Editing a helical minibinder against RimM

The target was ribosome maturation factor RimM from Eubacteriales: MKATFNMGKIVNSHGIKGEVRIYPYTDDLNKFEEFDYLLIEGEGEKKFEVESSRVHKNMVLLKFKAFNDINEITRFKEKNIYIYREDAKDDGEGHYIVDLIGCAILDEQRTEVGILEDVLQNTAQDLYVIKQPNGNRFYLPVVDDFVKRVDLDKREIIVHIIEGLIE

The starting binder had 89 residues: DEEIRIMIEIIRSLAEIIRLYRQGRLEEASGTLMDLFVFLMRLSQDEDLDPPLRRFFRRLAIVVYRALRFVVEIIEDRRRRDEERDRRR

The two are predicted to dock like this:
């Protein structure tokens, strides 16, 4: 399989003429206008041609050429959408948050802390949202003191955790 | 003397966090909480400090972390509610 970017998730239909509402995993919402196609989770390598897209609040409304009716797209609810990295016109800057999500979070002794569930971007520092094995969430500021290594080949992030911080 | 300076800085940070929180400036409060948490974490591991003092700063860091988590969860709960409204439209 060729490498892909996860560009977002179809969260609902929009209207009755086959538009989907996408929760984007990129902060550049206008980037969706550059894509000629997207892949849909569960549909293999099938390329679904994009007819149009537009930004609506903090979401993307997107029309696939193949679908013209709400009944044709309801089965895609909660499915991720992808583009092959070679077609994404990526400038190579940094890591996409979606590439980080799902990485194992390990301490410096390689003991499992949890799985990266989300990255919260705010005005101060980014925060890792780490889902622990017990189901609780742990929030970690993304600074060099805590985040020691990001290894996307192994899907692992090494962090420093002080004794007593994790319940 | 150095310990006094550290304690003054901690008190100032706590006062600012409280002020920001009371003003509804939650994202700024969370930012100051993050800075204070990192500062206390560094102190808790500073080998130039006596072990009882390092333990004190570790305990204080855990308290500050709980405050940070509390504020972050308020911010995130608001964001999730806003996204739910947008999905329904």

The binder's second and third helices lay across a largely hydrophobic patch formed by RimM's Leu120, Leu127, Tyr139, Pro141, Val143, Phe146, Ile162 and Leu165. Around it, binder arginines paired with the target's Asp118, Asp145 and Glu163. All structures and binding outcomes here were predicted by computer, not measured. Each mutant was built on, and compared with, the best design so far, called the reference.

Asp86Arg changed a third-helix residue that only grazed RimM's Arg21. The ranking hardly moved, and the edit was dropped. The arginine lay against target Lys57 and Asn58 and hydrogen-bonded to the Lys57 backbone, with no evident net benefit.

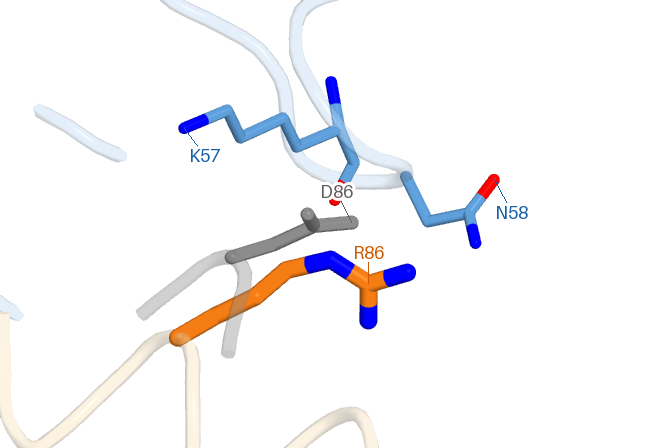
Asp86Arg, with the old side chain in gray, the new one in orange, and target Lys57 and Asn58 in blue. Each close-up shows one of several predicted models, with close polar atoms joined by dashes; the text follows the consensus of the predictions, so the two can differ.

Met34Asn replaced a second-helix methionine that rested on target Gln125, Leu127 and Pro141. The mutant ranked higher and became the reference. Asparagine still touched Leu127 and Pro141, and it hydrogen-bonded to the backbone of Gln125 and Asp126. Its short amide probably suited this target loop by satisfying backbone groups that methionine could only cover.

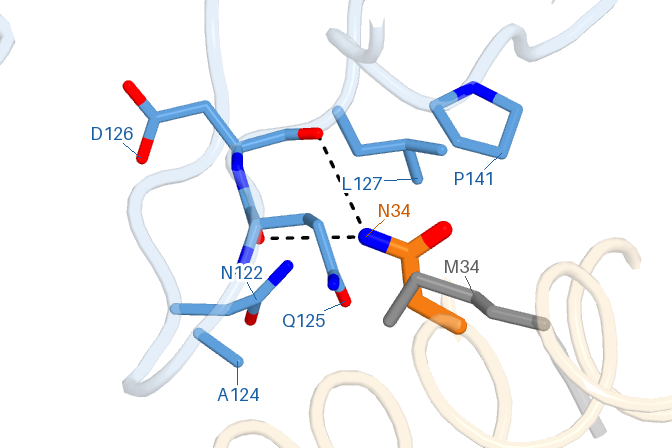
Met34Asn beside target Gln125, Asp126, Leu127 and Pro141.

Glu76Leu removed a third-helix carboxylate that touched target Asp118 and Val129 and sat near the like charges of Glu117 and Asp118. The predicted effect was neutral, so glutamate stayed. Leucine contacted target Leu120 and Val129, but binder Arg80 lost its salt bridge to Glu117, perhaps cancelling any relief from repulsion.

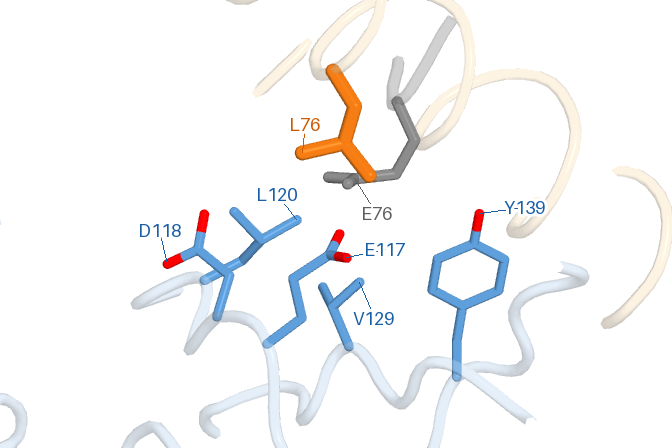
Glu76Leu among target Glu117, Asp118, Leu120 and Val129.

Val64Ile enlarged a third-helix residue with no lasting target contact. The mutant ranked level with the reference and was set aside. Isoleucine did not engage RimM either.

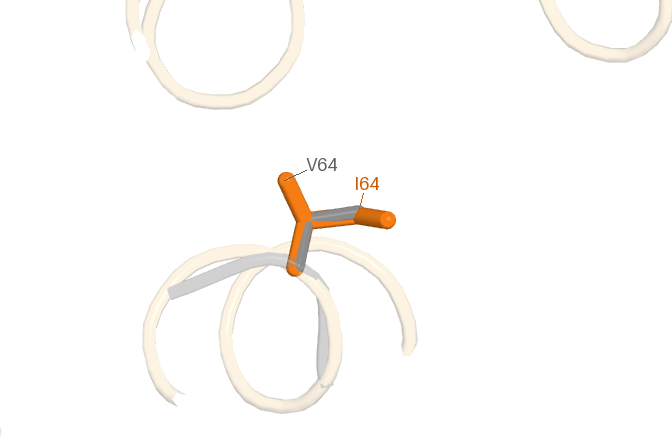
Val64Ile, with the old binder overlaid on the new pose.

Ile75Val+Arg80Ala altered two third-helix residues: Ile75 had no regular target partner, while Arg80 paired with RimM's Glu117 near the positive Arg137. Together they were predicted to weaken binding. Neither new residue held a target contact. The missing salt bridge is a plausible cause, although the edits were not tested separately.

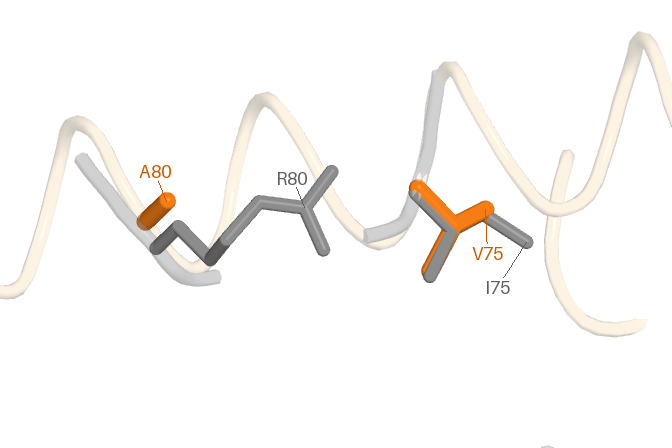
Ile75Val+Arg80Ala, with the old binder overlaid on the new pose.

Val72Leu lengthened a third-helix side chain nestled among target Leu120, Leu127 and Tyr139. The modelled interface deteriorated. Leucine no longer touched Leu120, and the binder lost both Asn34's bond to Asp126 and Arg80's salt bridge. The extra bulk may have kept the helices from seating closely.

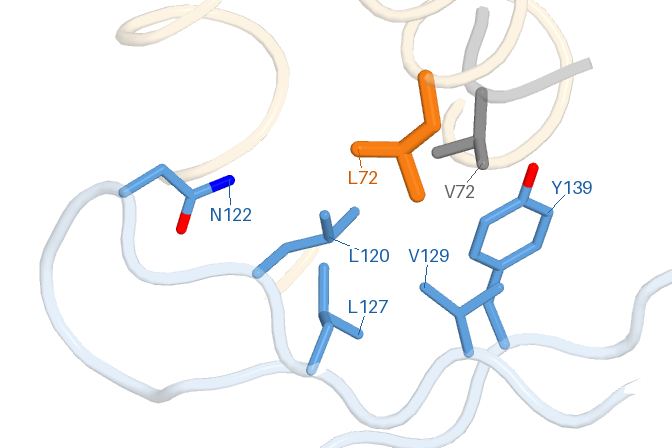
Val72Leu against target Leu120, Leu127 and Tyr139.

Arg69Pro replaced a third-helix arginine that lay on target Tyr139 and formed a salt bridge with Glu167. The mutant ranked far lower. Proline still touched Tyr139, but the bridge disappeared, as did some contacts made by binder Asn34, Val72 and Glu73. Proline lacks the backbone amide hydrogen a helix relies on, so it probably distorted this segment.

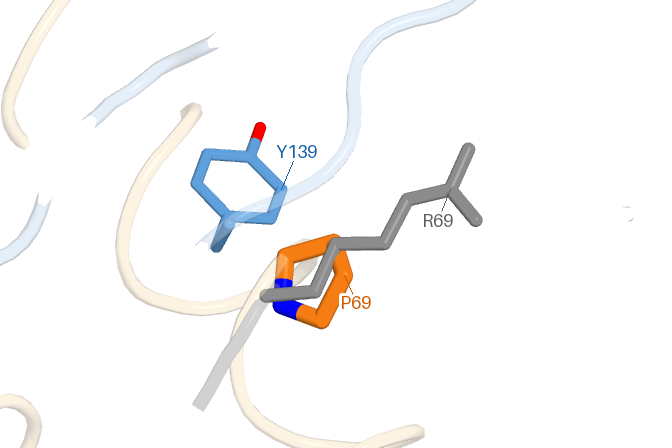
Arg69Pro near target Tyr139, with the old binder overlaid on the new pose.

Leu68Ile reshaped a third-helix side chain that leaned on target Leu127. The predicted effect was strongly negative. The binder could not be placed reliably, so the new contacts are unknown. Isoleucine branches next to the backbone, which may have disturbed a close fit.

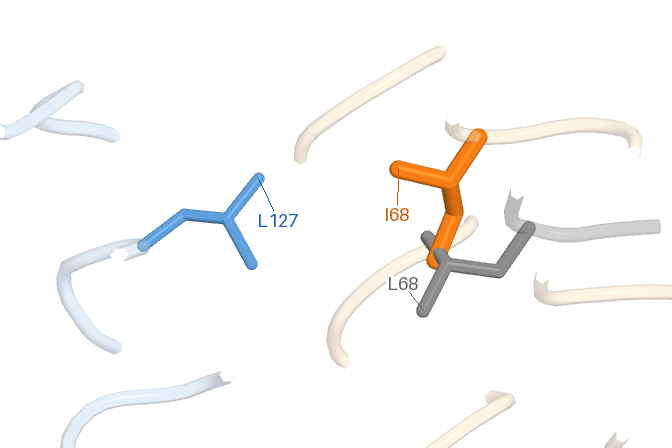
Leu68Ile beside target Leu127.

Leu68Phe+Arg80Gln changed that same leucine and the arginine paired with target Glu117. This combination was predicted to impair binding severely. Phenylalanine still reached target Leu127, but glutamine found no stable partner, the binder shifted, and its Asn34 lost both hydrogen bonds to the loop. Taken with Leu68Ile, this suggests that position 68 needed leucine's shape, though Arg80Gln may have contributed.

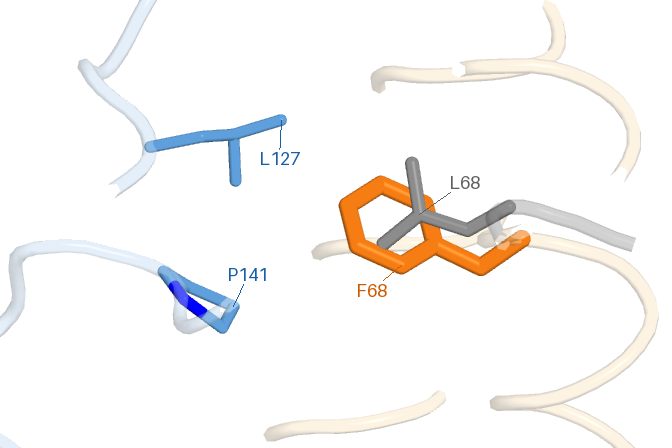
Leu68Phe beside target Leu127 and Pro141.

Asn34Ala removed the amide bonded to the backbone of target Gln125 and Asp126. The mutant ranked lower. Alanine touched only Gln125, giving up Leu127 and Pro141 as well as the bonds. Asparagine had now outranked both a larger and a smaller nonpolar residue, which points to its hydrogen bonds as the advantage.

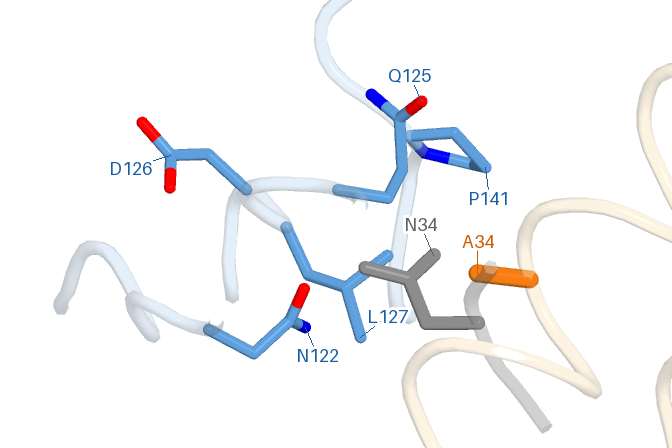
Asn34Ala with target Gln125, Asp126, Leu127 and Pro141.

Glu27Asp+Glu73Arg changed a second-helix glutamate that brushed target Asn122 and a third-helix glutamate that rested on Tyr139. The predicted effect was negative. Asp27 remained marginal, and Arg73 only skimmed target Tyr139 and Arg137. Looser packing or repulsion from Arg137 could be responsible, but neither edit was isolated.

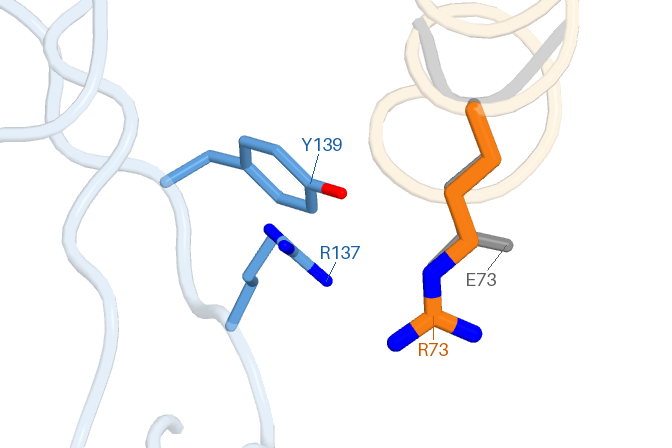
Glu73Arg near target Arg137 and Tyr139, with the old binder overlaid on the new pose.

Arg69Val+Arg80Lys replaced the arginines paired with target Glu167 and Glu117, respectively. The modelled interface deteriorated sharply. Valine kept the contact with target Tyr139, but lysine formed no lasting bridge despite its charge. The binder moved, and its Asn34 lost both bonds to the loop. Valine's poor fit in helices may have mattered, as may lysine's shorter reach.

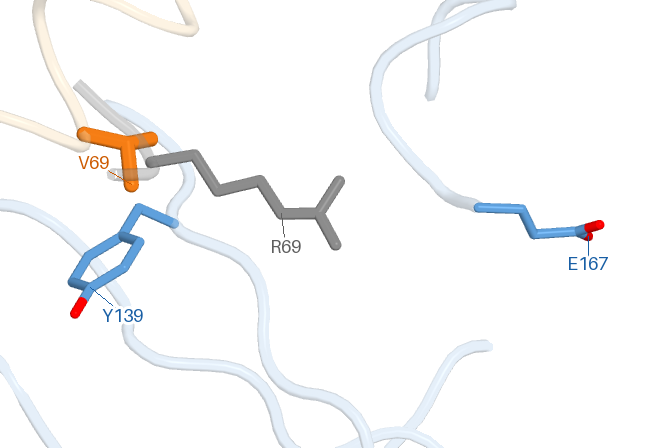
Arg69Val beside target Tyr139 and Glu167.

Arg42Gln neutralized a second-helix residue that formed a salt bridge with target Asp145. It was predicted to weaken binding. Glutamine still hydrogen-bonded to Asp145, suggesting that the positive charge itself was valuable at this acidic edge.

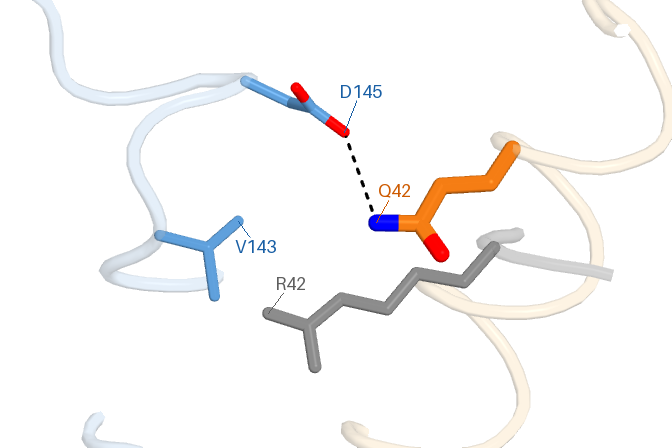
Arg42Gln beside target Val143 and Asp145.

Glu9Ala+Arg69Ala trimmed a first-helix glutamate with no persistent target contact and the arginine touching RimM's Tyr139 and Glu167. The modelled interface improved, and both edits entered the reference. Ala69 still met Tyr139, so the salt bridge appeared dispensable. Alanine favors helices more than valine or proline does, which fits the order of the substitutions at 69. The contacts do not explain the gain over arginine, however, and Glu9Ala may account for some or all of it.

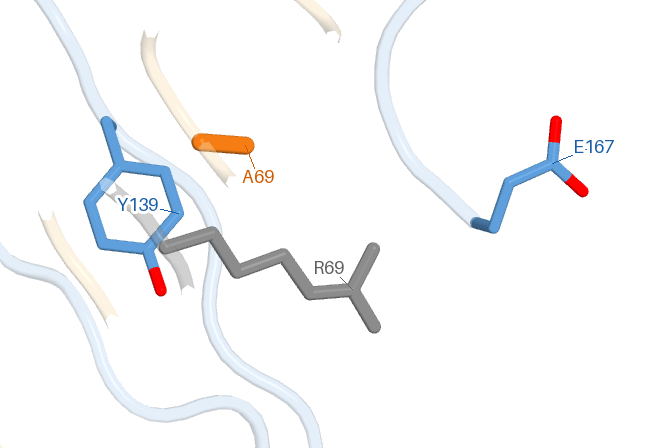
Arg69Ala beside target Tyr139 and Glu167.

Ile62Met changed a third-helix residue that touched target Leu165 in the new reference. It was predicted to strengthen binding and was carried forward. Methionine settled against target Gly164, while binder Phe37 and Met41 lost contact with Leu165 and Phe146, respectively. A flexible, unbranched chain may lie better over the backbone exposed at a glycine, though the contacts alone show no clear advantage.

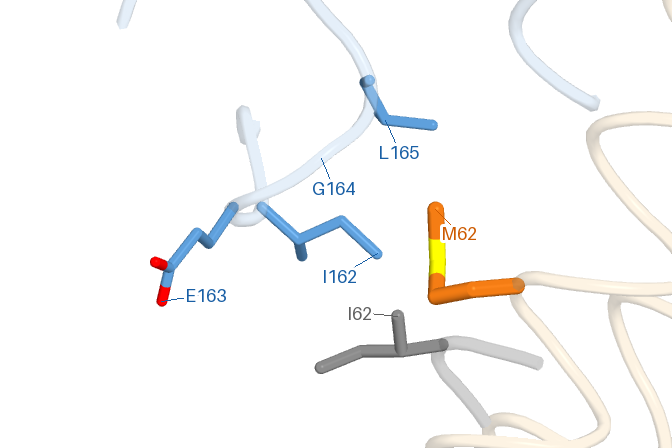
Ile62Met along target Ile162, Glu163, Gly164 and Leu165.

Asp82Arg reversed the charge of a third-helix residue that did not engage RimM. Predicted binding was essentially unchanged, and the reference stood. Arginine found no consistent target partner either.

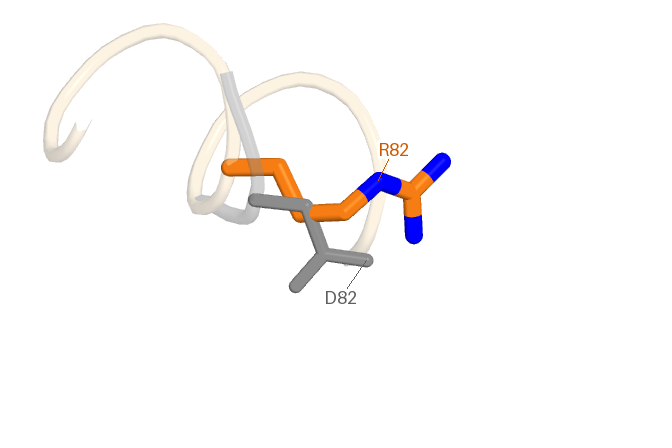
Asp82Arg, with no target residue near enough to draw.

Val72Ala shortened the valine that now contacted target Leu120 and Tyr139. The mutant ranked about the same, so valine was retained. Alanine kept Tyr139, and binder Ile75 took up the contact with Leu120, possibly compensating. Position 72 thus seemed to tolerate shrinking better than growing.

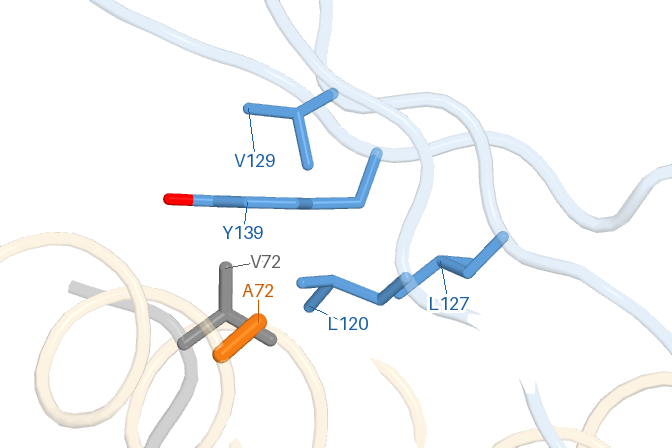
Val72Ala among target Leu120, Leu127, Val129 and Tyr139.

The best design carried Glu9Ala+Met34Asn+Ile62Met+Arg69Ala and ranked far higher than the start, with a confidently predicted interface: DEEIRIMIAIIRSLAEIIRLYRQGRLEEASGTLNDLFVFLMRLSQDEDLDPPLRRFFRRLAMVVYRALAFVVEIIEDRRRRDEERDRRR

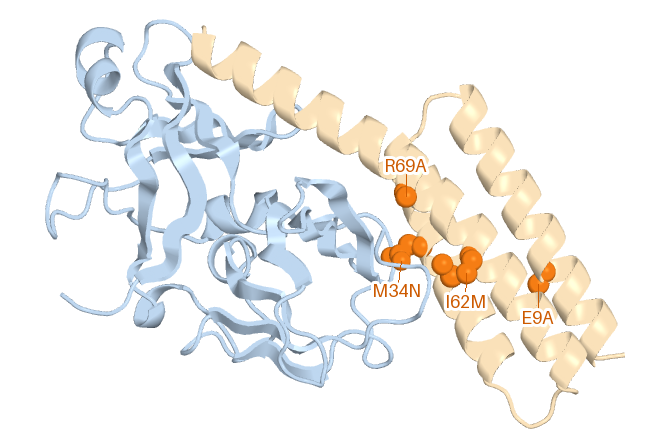
The final complex, with RimM in pale blue, the binder in pale orange and the changed side chains as orange spheres.

The predictions favor a binder that covers RimM's hydrophobic patch closely and meets its rim with polar groups. On the second helix, this means asparagine at 34 for the backbone of target Gln125 and Asp126, and arginine at 42 for Asp145. Between them, binder Phe37, Val38 and Met41 supply nonpolar contacts, although these, like binder Tyr65 on target Tyr139, were never edited.

On the third helix, the predictions favor methionine at 62, leucine at 68 against target Leu127, a helix-friendly residue such as alanine at 69, and valine or alanine at 72. Arginine at 80, facing target Glu117, seems worth keeping: every mutant lacking it ranked lower, though each carried another edit. The changes to avoid are proline and probably valine at 69, isoleucine and probably phenylalanine at 68, extra bulk at 72, and loss of the amide at 34 or the charge at 42.